Student: Which sequences are we starting from?

Tutor: The target is the bacterial co-chaperonin GroES: MKNFENIIPINDKIIIECINKNKKTSSGIVLPENSSNKTNKGKVIAVGNGILNKSGKLIPLTVKKNDFVLFGKYSGQKIKLNKKKYLVMREEDIYAIIK

The binder is a nanobody: QVQLVESGGGLVQAGDSLRLSCAASGRTLENYLVAWFRQAPGKEREFVAAIVGILSATYYADSVRGRFTISKDNAKNTVNLRMNSLKSEDTAIYYCAATQEIDIDSASEPELYNYWGQGTQVTVSS

Here is the predicted structure of the unmutated complex.
Amino acid sequence: MKNFENIIPINDKIIIECINKNKKTSSGIVLPENSSNKTNKGKVIAVGNGILNKSGKLIPLTVKKNDFVLFGKYSGQKIKLNKKKYLVMREEDIYAIIK
Amino acid sequence: QVQLVESGGGLVQAGDSLRLSCAASGRTLENYLVAWFRQAPGKEREFVAAIVGILSATYYADSVRGRFTISKDNAKNTVNLRMNSLKSEDTAIYYCAATQEIDIDSASEPELYNYWGQGTQVTVSS
């Protein structure tokens, strides 16, 4: 039961670890999150194998493990595993890959 | 809010198989952590298996691993428990439970779950 480390998302789902939004500046000031910031950043932990097209061919995801991504503030389903919080969402919920 | 109804219980012989079903109404189970618990007479409620709806990830108590399979059917909005190689020790009332707080670390704790079915009896005779 306590060993659930091998979570593999299916289809176009991805698992994201959010980057801490309340980062301090170099002066130590905590920057509050507000509603005008409609995006979040995260690191991709795992990706699904993709979606079948109408011809039955598997189309893999563009987002890859270890990518850093930008997505909407309220996107994704929150889960908790190994005392860490993650988000599960579909690739279509991703706005951009951060290079 | 979600309402859960279990079915599929009955009297079987040791070594037989049974399939329990947990039907949900009101909400899709896709966004829930769903679990089966069981309670034998005079014992505490015991975790059996769980499934994370959105991921289809599954978890099992050691006592049932390899014999029981939890699965979901999104079209019917059900979560099923296939029980193979049943033993007399599996005799219990089986409960379906669900929570929107998807805390996989605590999946075996009954206190995590907000919604419960009424239970279905499984009796395994030797």

Numbering runs sequentially along each chain, not by an antibody scheme. All structures and binding outcomes here are computed, not measured.

Student: Where does the nanobody sit?

Tutor: Its CDR2 loop lies against the target's I7, P9, K13, I15 and V88, while CDR3 follows the target's Q77 to K83. In CDR1, E30 forms a salt bridge with the target's K13. This design is our first baseline.

Student: Does S56N/D103M weaken or strengthen the binder's grip?

Tutor: It is predicted to weaken it greatly. In CDR2, S56 only grazes the target's I10, while D103 in CDR3 forms a salt bridge with the target's K80. Methionine cannot supply that charge, which may matter, but the variant has no reliable pose to inspect.

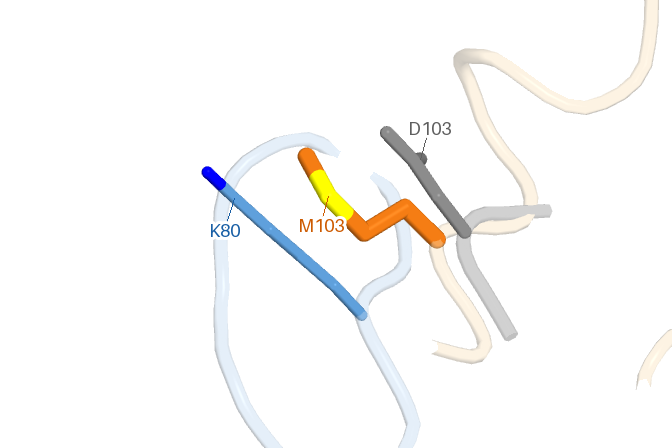
D103M near the target's K80, with the old side chain gray, the new one orange and target residues blue. Dashes in these pictures mark polar contacts in a single prediction; the description keeps to bonds found in a majority of the models.

Student: Does S56G/D103E reduce the hold on the target?

Tutor: Yes, the predicted hold is reduced, and the pose is uncertain. Glutamate keeps the charge facing the target's K80 but reaches farther, and glycine loosens the backbone. Either could be responsible.

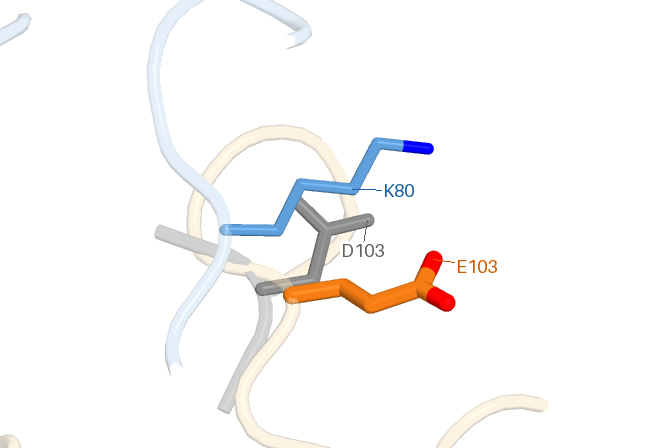
D103E beside the target's K80.

Student: Does D105P/S108T bring stronger binding than the baseline?

Tutor: No, modelled binding weakens sharply, with no dependable pose. In CDR3, D105 hydrogen-bonds to the backbone of the target's N82 and K83, and S108 rests on the target's M1. Proline's side chain cannot make those bonds, a plausible cost.

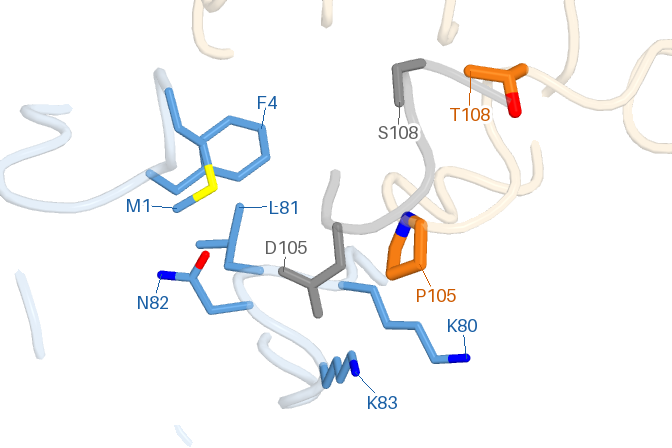
D105P/S108T with the target's M1, N82 and K83.

Student: Does L55K/D103G tend to improve or spoil binding?

Tutor: It spoils it badly in the prediction, leaving the placement unclear. L55 in CDR2 nestles among the target's I7, P9, I15 and V88, an oily patch probably ill suited to lysine's charge. Glycine also removes the partner of the target's K80.

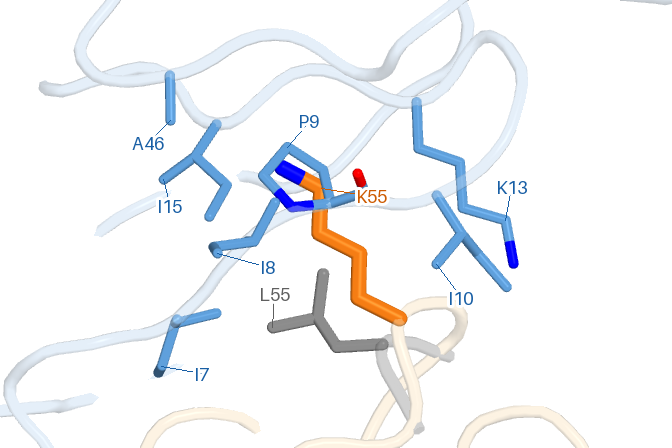
L55K, overlaid on the baseline pose, near the target's I7, P9 and I15.

Student: Is the interaction likely to be reinforced by D105Q/S108W?

Tutor: No, it is likely to be severely undermined, and no clear pose emerges. Glutamine is longer than D105 and uncharged, so it may fit the target's N82 and K83 backbone poorly. Tryptophan could also crowd the target's M1.

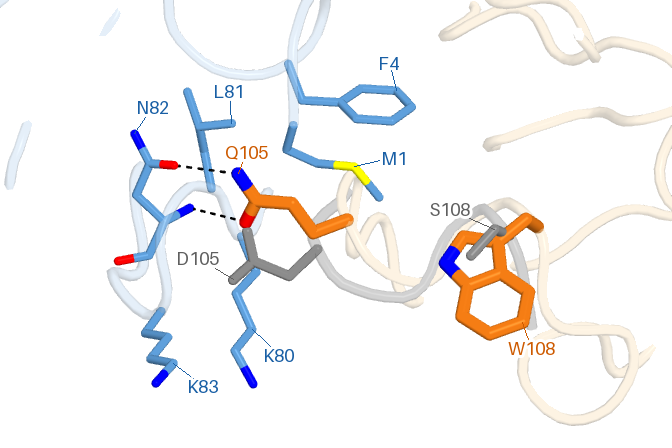
D105Q/S108W with the target's M1, N82 and K83.

Student: Is I104K/S108L an improvement over the baseline?

Tutor: No, it is a large predicted step backward, without a trustworthy pose. I104 in CDR3 lies against the target's F4 and L81 and pairs its backbone with K80. Lysine would put charge into that nonpolar contact, though leucine at 108 may contribute.

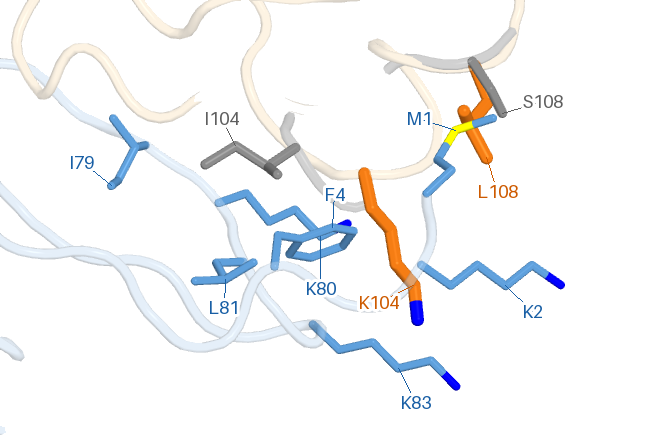
I104K/S108L, overlaid on the baseline pose, near the target's M1, F4 and L81.

Student: Does G53P/I54N weaken or strengthen the grip?

Tutor: It strengthens the predicted grip, and this becomes the baseline. In CDR2, I54 leans on the target's K13, Q77 and V88, its backbone bonding to K13. N54 hydrogen-bonds to K13 and Q77 and pairs its backbone with the target's I10. Binder S56 gains bonds to the target's I8 backbone, and binder N31 to Q77, while E30 loses its salt bridge.

G53 has no steady contact and P53 only brushes Q77, so proline may act by stiffening the loop. The two changes share the credit.

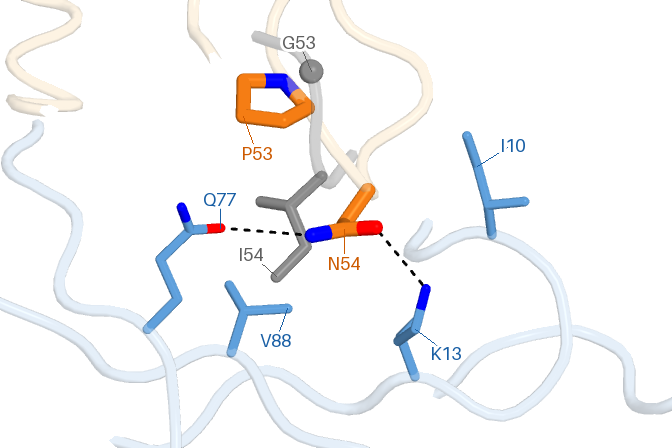
G53P/I54N with the target's I10, K13, Q77 and V88.

Student: Does S56W/I102P reduce the hold?

Tutor: Yes, the computed hold drops steeply, and the pose is unresolved. Tryptophan gives up serine's side-chain bond to the target's I8. I102 in CDR3 contacts the target's Q77 and I79 and pairs its backbone with K80. Proline, lacking a backbone NH, could disturb that pairing.

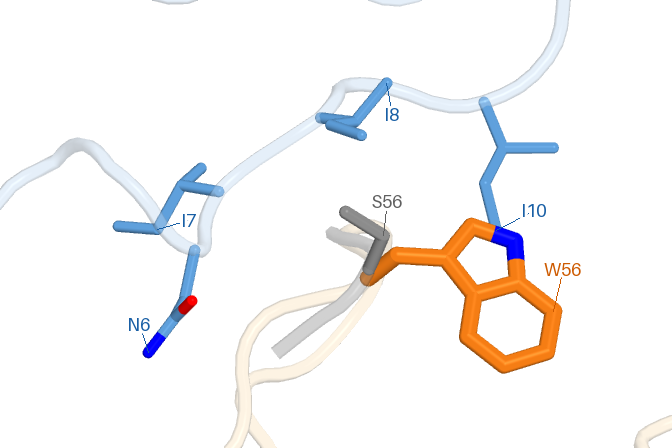
S56W near the target's I7, I8 and I10.

Student: Does N54I/I104D bring stronger binding?

Tutor: No, predicted binding is far weaker, with no convincing pose. Isoleucine cannot make asparagine's side-chain hydrogen bonds, and aspartate puts charge against the target's nonpolar L81. Both may hurt.

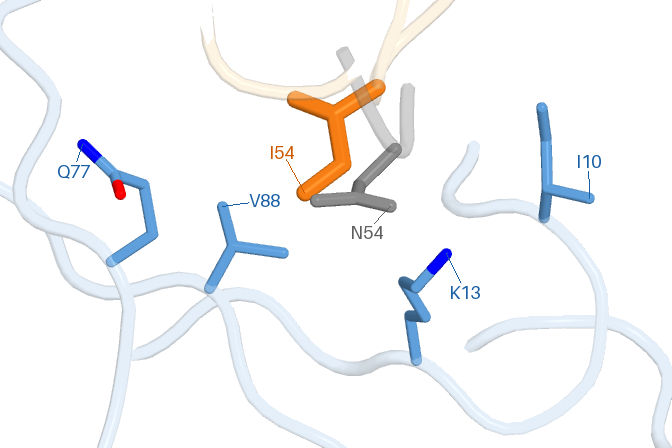
N54I with the target's I10, K13 and Q77.

Student: Does D103E/I104F improve or spoil binding?

Tutor: It is expected to spoil it considerably. D103 now simply rests against the target's K80, and I104 against K2 and L81. Both replacements keep the general chemistry but are larger, so fit may matter, though no reliable pose confirms it.

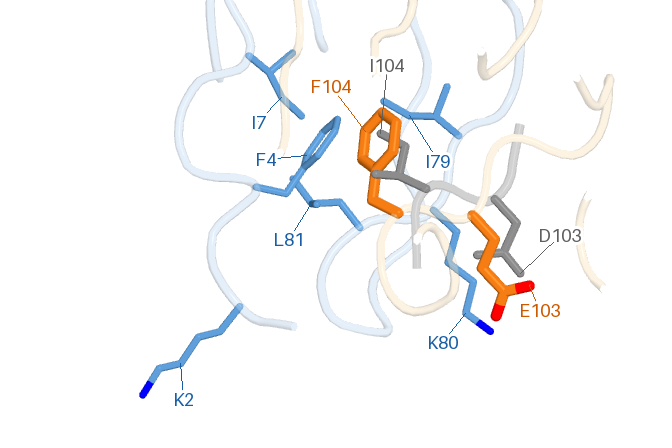
D103E/I104F near the target's K2, K80 and L81.

Student: Is the interaction likely to be reinforced by L55Y/Y59Q?

Tutor: No, it is likely to be heavily undermined, and the placement is doubtful. Tyrosine may be too bulky for leucine's niche by the target's I7 and V88. Glutamine also removes the CDR2 ring resting on the target's K2.

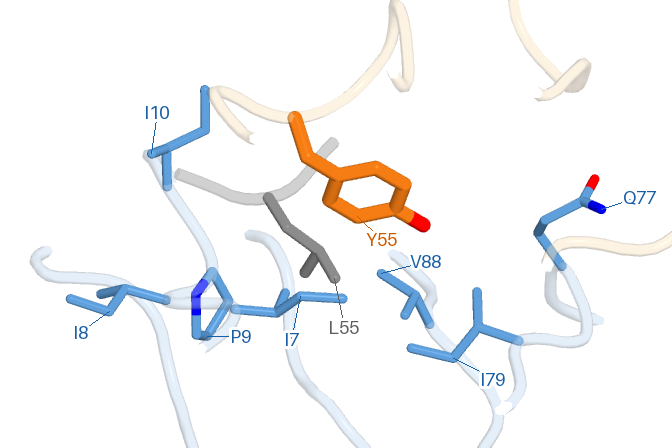
L55Y near the target's I7, P9 and V88.

Student: Is P53Y/I102W an improvement?

Tutor: No, the model shows a major step backward and no settled pose. Tyrosine removes proline's constraint on CDR2, and tryptophan may overfill the space that I102 occupies beside the target's Q77 and I79.

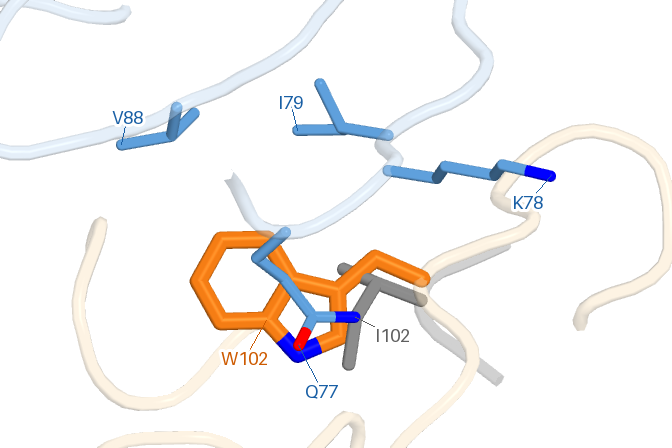
I102W beside the target's Q77 and I79.

Student: Does S56H/A107V weaken or strengthen the grip?

Tutor: It strengthens the modelled grip, and both changes enter the baseline. H56 loses serine's side-chain bond but keeps the backbone pairing with the target's I8, and lies against both I8 and I10. That broader contact may help. Neither residue at 107 in CDR3 steadily touches the target, but an indirect effect is possible.

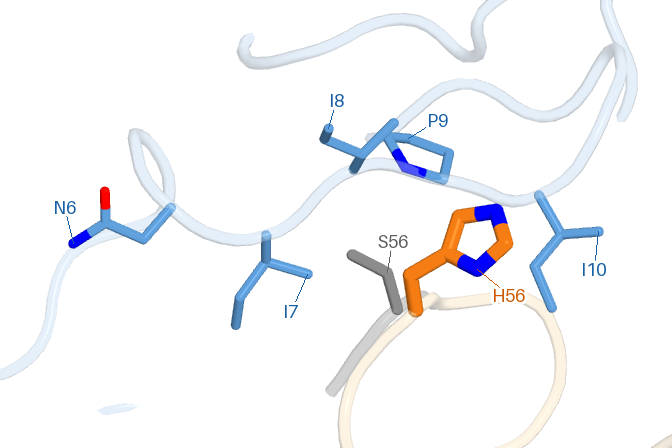
S56H with the target's I8, P9 and I10.

Student: Does N31Y/I104Y reduce the hold?

Tutor: Yes, the predicted hold is much reduced, with no firm pose. N31 in CDR1 bonds to the target's Q77 through its backbone, which tyrosine could also do. Bulk, there or beside the target's L81, may be the trouble.

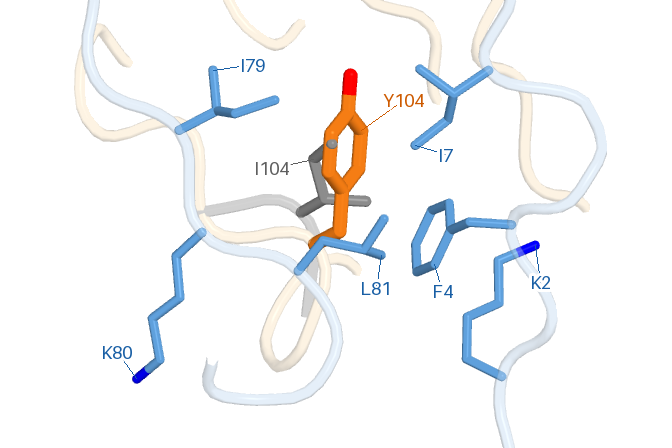
I104Y near the target's F4, K80 and L81.

Student: Does N54I/I102V bring stronger binding?

Tutor: No, computed binding weakens greatly. I54 returns to its original contacts, giving up the bonds to the target's I10 and Q77. V102 keeps the target's I79 and K80 but no longer reaches Q77. Binder N31 and H56 lose their backbone bonds and L55 slips off the target's P9, although Y59 gains contact with the target's F4. This suggests that N54 supports a wider network, but valine may share the blame.

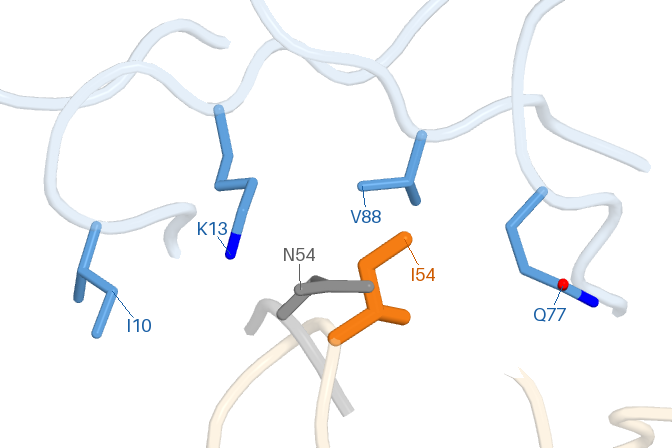
N54I with the target's I10, K13, Q77 and V88.

Student: Does H56Y/Y59E improve or spoil binding?

Tutor: Neither, by prediction, so the baseline stays. Y56 preserves histidine's contacts with the target's I8 and I10 and adds P9. E59 gives up the target's K2 and just skims M1. These effects may be small or may cancel.

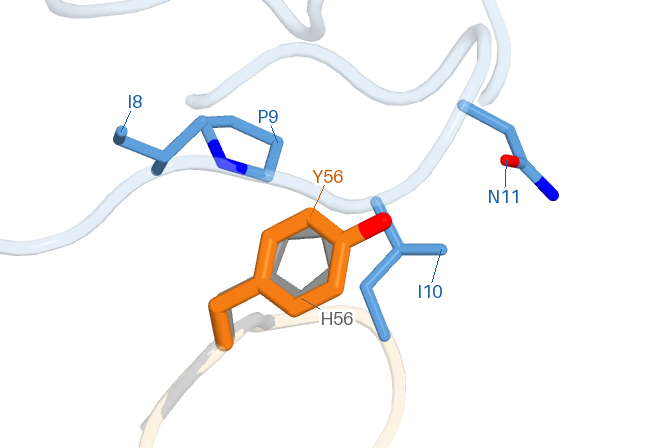
H56Y beside the target's I8, P9 and I10.

Student: Is the interaction likely to be reinforced by N54I/H56G?

Tutor: No, it is likely to be deeply undermined, leaving no credible pose. The pair removes both the amide that bonds to the target's K13 and Q77 and the ring covering I8 and I10, probably unseating CDR2.

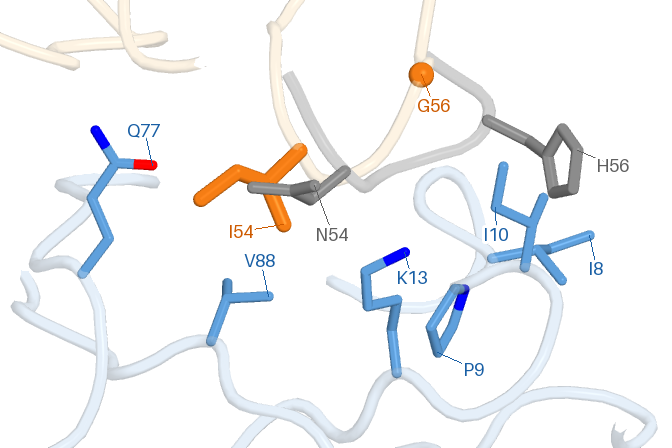
N54I/H56G with the target's I8, I10, K13 and Q77.

Student: Is H56F/D103W an improvement?

Tutor: No, it is predicted to be a long step backward, with an uncertain pose. Since the design with Y56 holds its ground, the similar phenylalanine is the lesser suspect. Tryptophan replacing aspartate beside the target's K80 seems the likelier cause.

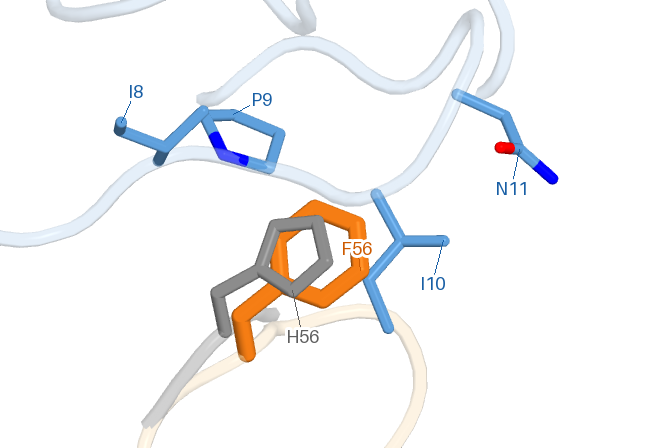
H56F, overlaid on the baseline pose, near the target's I8, P9 and I10.

Student: Which design is best overall?

Tutor: The one carrying G53P/I54N/S56H/A107V. It is predicted to bind far better than the start, with moderate confidence in its interface: QVQLVESGGGLVQAGDSLRLSCAASGRTLENYLVAWFRQAPGKEREFVAAIVPNLHATYYADSVRGRFTISKDNAKNTVNLRMNSLKSEDTAIYYCAATQEIDIDSVSEPELYNYWGQGTQVTVSS

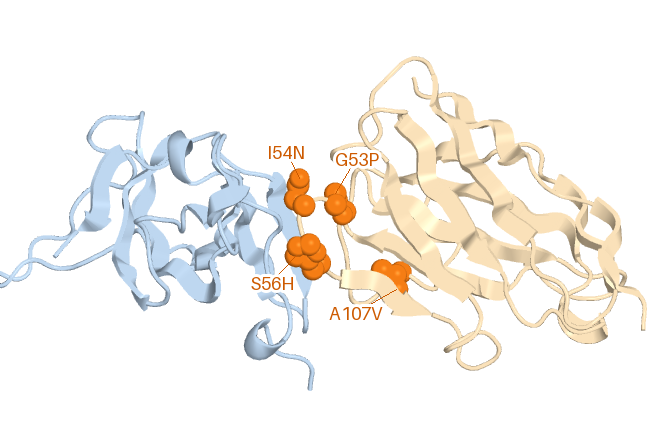
The final complex, with the target pale blue, the binder pale orange and the changed side chains as orange spheres.

Student: What does this target want from a binder?

Tutor: The predictions favor backbone pairing by two loops: CDR2 with the target's I8 and I10, and CDR3 with its K80. In CDR2, they favor proline at 53 together with asparagine at 54, which bonds to the target's K13 and Q77. Leucine at 55 suits the oily patch, and histidine or perhaps tyrosine at 56 covers the target's I8 and I10.

In CDR3, they favor isoleucines at 102 and 104 against the target's I79 and L81, and aspartates at 103 and 105 facing K80 and the N82 and K83 backbone. Position 59 looks more forgiving.

Every design changes two residues, so the lessons for single positions are inferences. Still, the predictions argue against charge or large rings at 55 and 104, restoring isoleucine at 54, and altering the stretch from 102 to 105.